Q: What surface of the target does the binder cover?

A: It covers a helical face and a neighbouring strand edge on a RelE/ParE family toxin of a type II toxin-antitoxin system from Aneurinibacillus aneurinilyticus. The binder is a nanobody, numbered sequentially rather than by an antibody scheme. Every structure and outcome here is a model's prediction, not an experimental finding.

Q: Here are the sequences.

Target: MPVAVQWDNKAIKDRDALISDKKLTEQQINDAAADVWNWANQQPYDPGRKPHKLKGKLEGYIGFHINGPYVFILLQESTTITIVRVGDYH

Starting nanobody: QVQLVESGGGLVQAGASLRLSCAASGSVASVDIFRAGWYRQAPGKQRELVAAITWDTGGTNYADSVKGRFTISRDRAKNMVYLQMNSLKPEDTAVYYCNFLYTRGKLISGSWGQGTQVTVSS

The first replacement is K106G, in the binder's CDR3. What does it do?

A: K106 forms a backbone hydrogen bond with target W7 and lies against W7 and I12. With glycine, predicted affinity falls sharply, and the binder cannot be placed reliably. Losing the long side chain probably removes packing and loosens the loop.

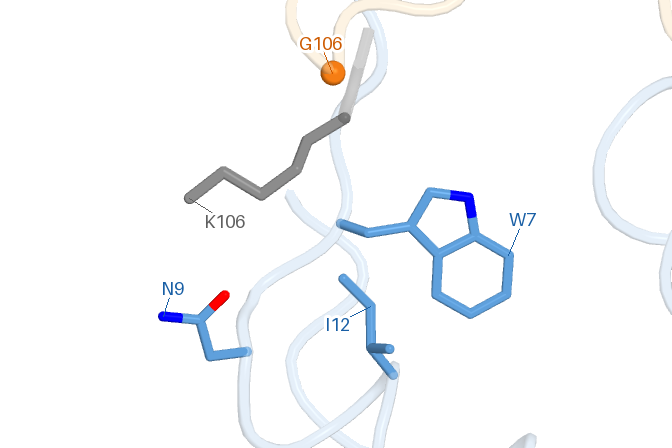
K106G near target W7, N9 and I12, with the old side chain gray, the new one orange and target residues blue. These views use one predicted model apiece and draw its polar contacts as dashes; some don't hold up in repeat predictions, and the text doesn't count them.

Q: What about L107F, next door?

A: L107 only grazes target V5 and Q6. The variant is inferior by the score. The ring meets target A4 and Q6, but binder K106 stops packing against W7, which may cost more than the ring adds.

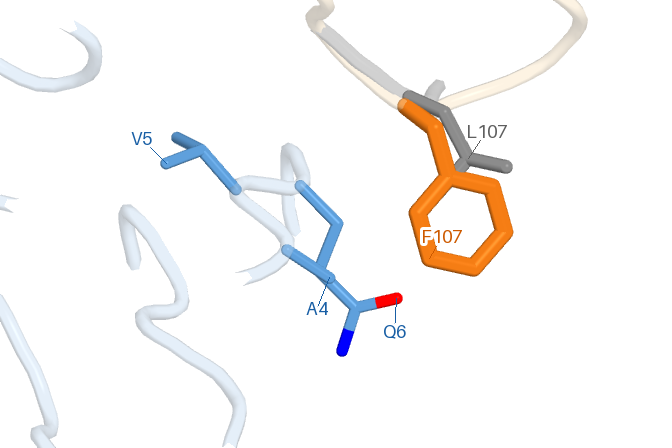
L107F beside target A4, V5 and Q6.

Q: And I108M?

A: I108 pairs its backbone with target V5, and its side chain nestles against V5, W7 and W37. Predicted affinity is lower with methionine. The backbone bond survives, but the side chain trades W37 for A33, and framework Y39 leaves target P44. Compact, branched isoleucine seems to fit this hydrophobic patch better.

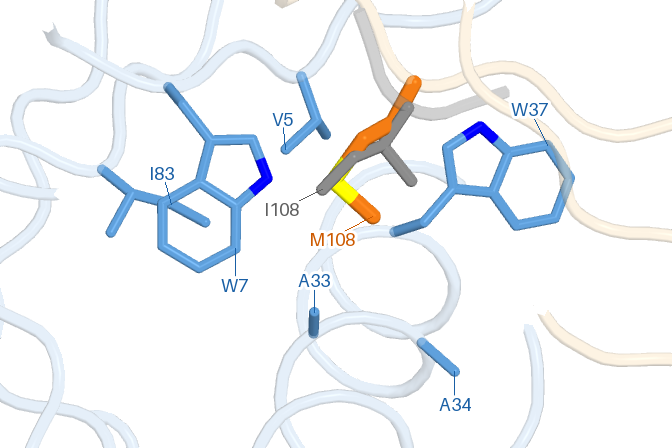
I108M among target V5, W7, A33 and W37.

Q: How does F34L fare, in CDR1?

A: F34 rests on N30 and A34 of the target helix. The variant is predicted to bind worse. Leucine gives up that packing for a backbone hydrogen bond to N30. Contacts form elsewhere with target E26, Q27 and N30, but others with W37 and P44 vanish, suggesting that the ring helps seat the binder.

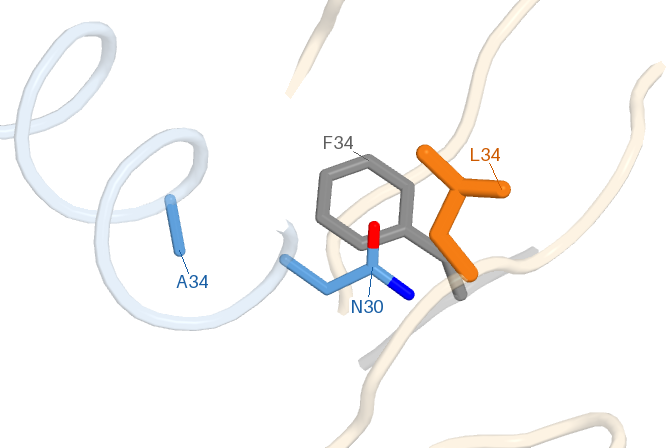
F34L against target N30 and A34.

Q: What happens with T54N, in CDR2?

A: T54 sits at the fringe of target Q27 and D31. Predicted affinity rises, and this variant becomes the parent sequence. Asparagine fits against Q27, its amide plausibly suiting this polar stretch of helix.

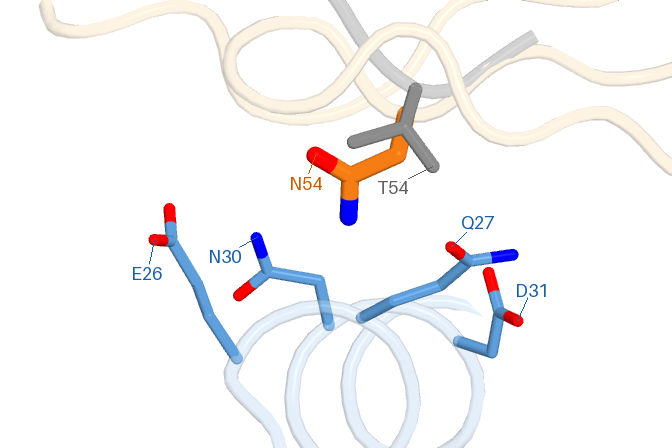
T54N near target Q27, N30 and D31.

Q: What does G59R do to that parent?

A: Binder G59 has only slight contact with target Q27. Predicted affinity falls. Arginine leans on Q27, and binder K106 gains a hydrogen bond to N9, but Y39 loses one to target N38. The large side chain may shift the binder's seating.

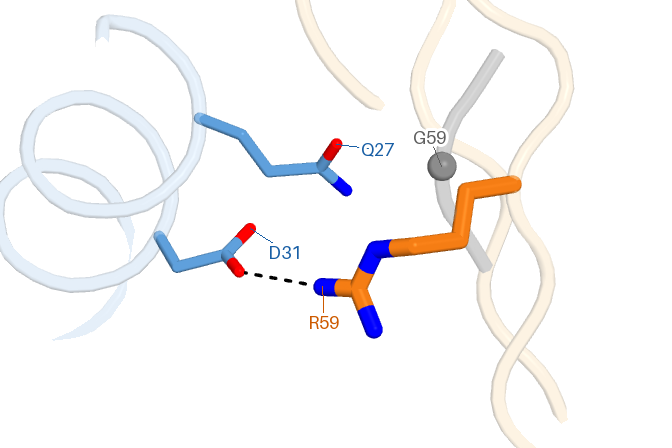
G59R near target Q27 and D31.

Q: Back in CDR3, what about K106Y?

A: The lysine, again, bonds to the backbone of target W7 and touches W7 and I12. This variant is predicted to bind worse. Tyrosine keeps the backbone bond and lies against Q6 and W7, but misses I12. Together with the glycine result, this suggests that reaching I12 matters.

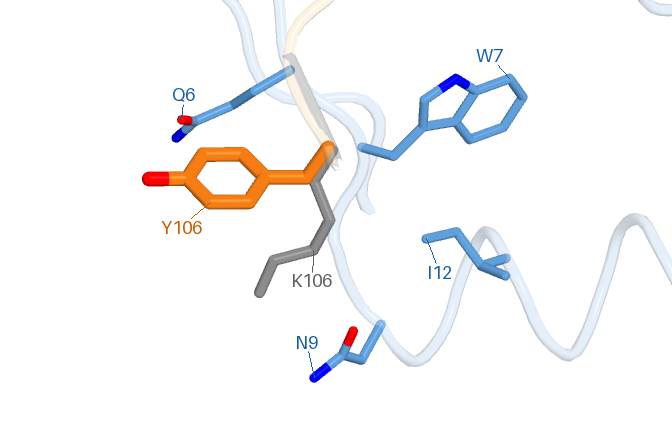
K106Y among target Q6, W7, N9 and I12.

Q: And T57V?

A: T57, in CDR2, just brushes target E26 and Q27. The variant is superior by the score and is carried forward alongside N54. Valine packs against E26, probably along its carbon stem, and binder N54 gains a hydrogen bond to target N30. Swapping a hydroxyl for a methyl may let the loop settle closer.

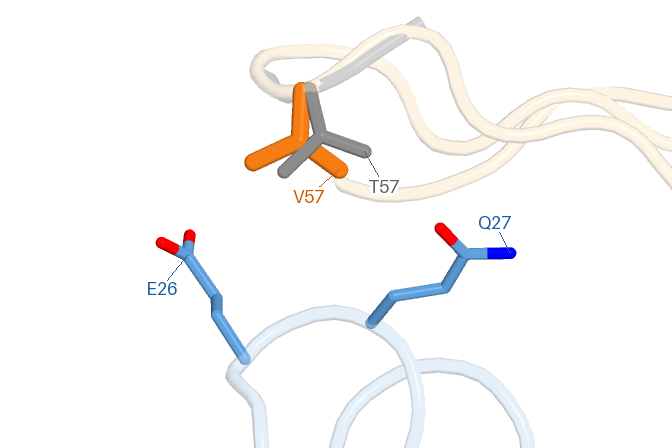
T57V beside target E26 and Q27.

Q: What about its neighbour, D56V?

A: Binder D56 sits close to target E26, and both are negatively charged. Predicted affinity is lower with valine, which hardly reaches E26. The bond from N54 to target N30 also disappears. The aspartate may help shape CDR2 enough to outweigh any repulsion.

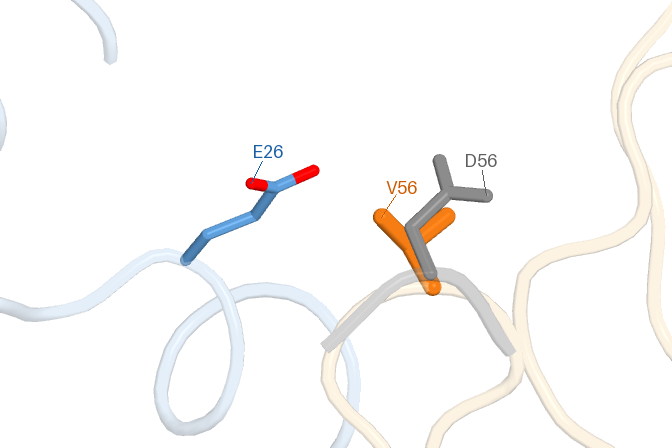
D56V near target E26.

Q: How does G110W fare?

A: G110, in CDR3, lightly touches target W37. The variant is predicted to bind far worse, and no dependable complex emerges. There may be no room for a large ring here, or the loop may need glycine's backbone freedom.

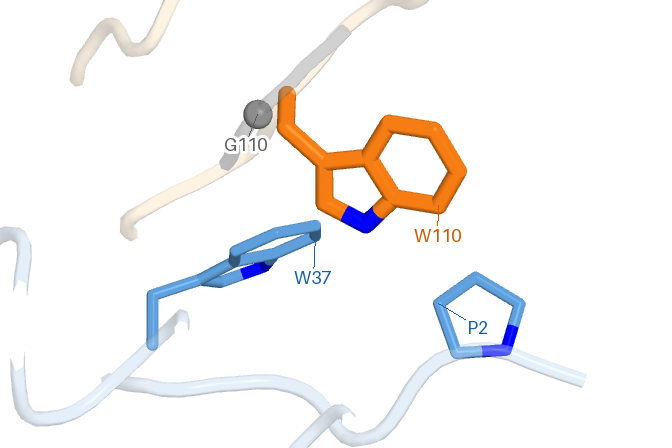
G110W near target P2 and W37.

Q: And I108W?

A: In the parent sequence, I108 bonds to the backbone of target V5 and sits among V5, W7 and W37. Predicted affinity falls steeply, and the binder's position becomes uncertain. Tryptophan is probably too bulky for a site where methionine already fits less well.

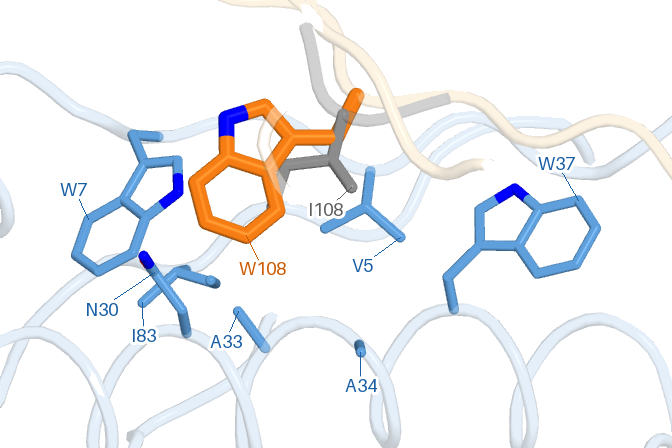
I108W among target V5, W7, A33, W37 and I83.

Q: What does G110Y do?

A: It replaces the same glycine at the edge of target W37. The variant is far inferior by the score, with no trustworthy placement. Both aromatic replacements thus point to a tight space or a backbone that needs glycine, though smaller side chains are untested.

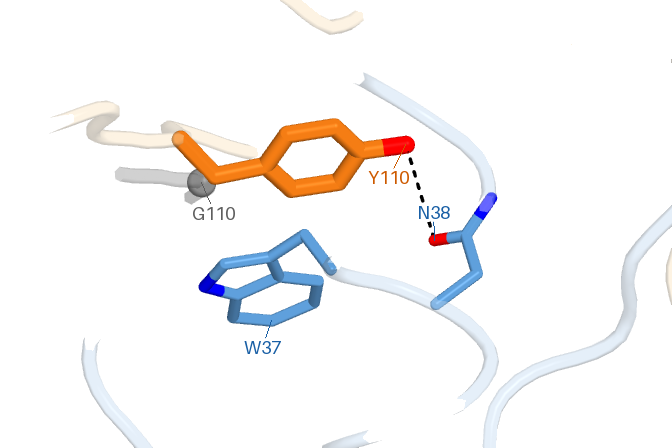
G110Y near target W37 and N38.

Q: What about L101F, also in CDR3?

A: L101 lies against target A34 and W37. Predicted affinity is higher, so F101 joins N54 and V57 in the parent sequence. The ring keeps both contacts and extends to N38, although binder R35 loses contact with A34 and I108 with W37. A broad, flat side chain probably covers this part of the helix more fully.

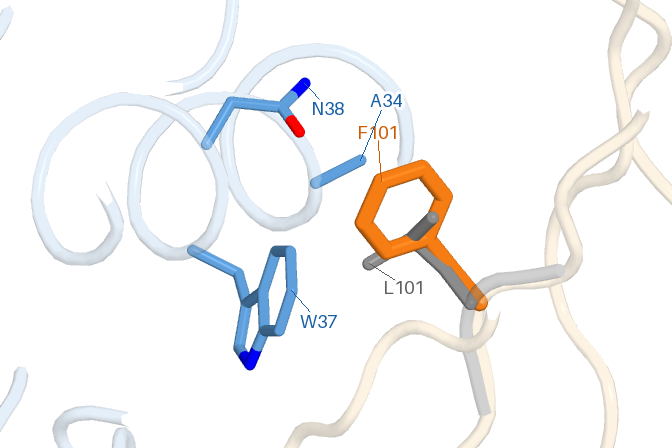
L101F against target A34, W37 and N38.

Q: And N54V?

A: Binder N54 rests against target Q27. Predicted affinity falls with valine. It still meets Q27, so the contacts do not explain the drop. The site may prefer an amide to a short, branched side chain.

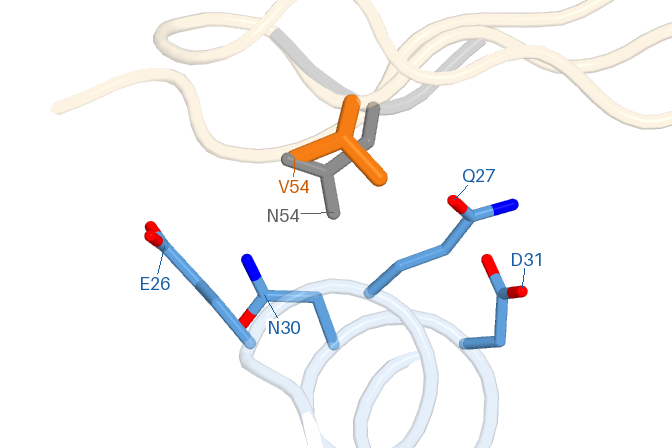
N54V near target E26, Q27, N30 and D31.

Q: What happens with F101Y?

A: F101 spans target A34, W37 and N38. Predicted affinity is essentially unchanged, and the parent keeps phenylalanine. Tyrosine touches A34 and N38 and hydrogen bonds to N38, but leaves W37. Binder W112 picks up W37, and F34 gains A33. The gains and the loss appear to balance.

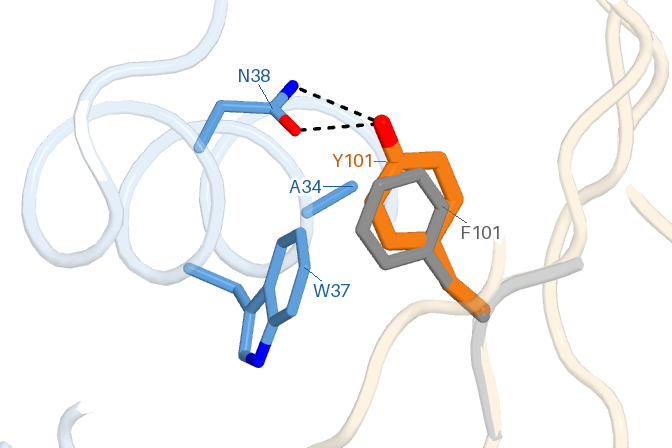
F101Y against target A34, W37 and N38.

Q: What about N54T?

A: This restores the starting threonine where asparagine contacts target Q27. The variant is predicted to bind worse. Threonine only skims Q27 and N30, supporting the inference that asparagine suits this position better than either branched residue.

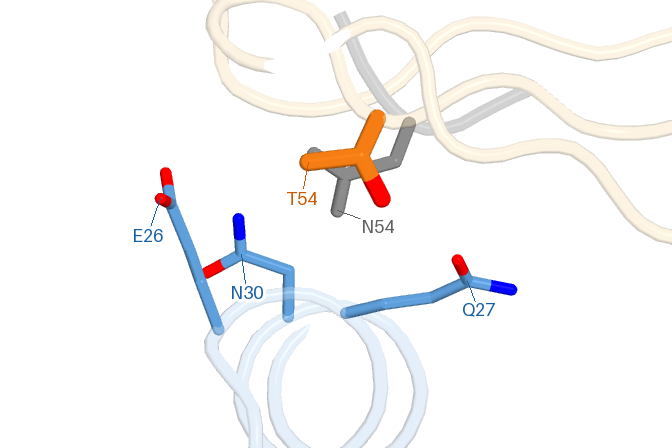
N54T near target E26, Q27 and N30.

Q: Which design is best overall?

A: The one carrying T54N, T57V and L101F. It is predicted to bind far better than the starting nanobody, and its interface is modelled with confidence.

Final nanobody: QVQLVESGGGLVQAGASLRLSCAASGSVASVDIFRAGWYRQAPGKQRELVAAINWDVGGTNYADSVKGRFTISRDRAKNMVYLQMNSLKPEDTAVYYCNFFYTRGKLISGSWGQGTQVTVSS

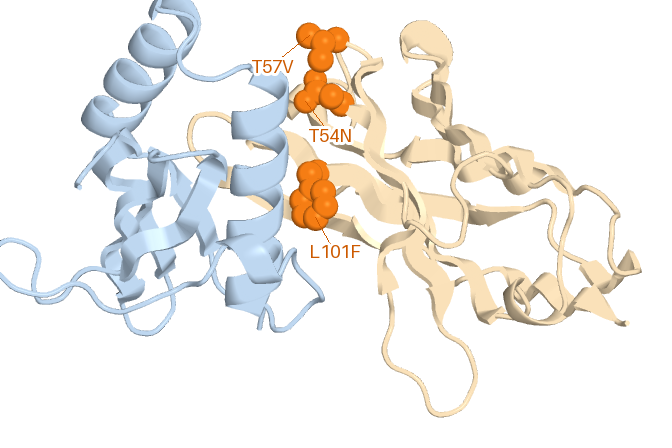
The final complex, with the target pale blue, the binder pale orange and the changed side chains as orange spheres.

Q: So what does this target want from a binder?

A: Along the strand, the predictions favor CDR3 backbone pairing with target V5 and W7. Isoleucine at binder position 108 fits against both, while the long lysine at 106 reaches I12 and hydrogen bonds to N9.

On the helix, they favor aromatic rings: phenylalanine at binder position 34 over target N30 and A34, and phenylalanine or tyrosine at 101 near A34 and N38. At the polar end, they favor asparagine at 54 against target Q27 and valine at 57, although that valine's contact with E26 does not persist in the final model. Binder R35 forms a salt bridge with target D31, N61 hydrogen bonds to D31, and W112 touches Q43, but no variant tests these positions.

The predictions argue most strongly against glycine at binder position 106, tryptophan at 108 and large rings at 110. They also disfavor adding bulk at 59 or 107, and exchanging D56 for valine, even though that removes a like charge beside target E26.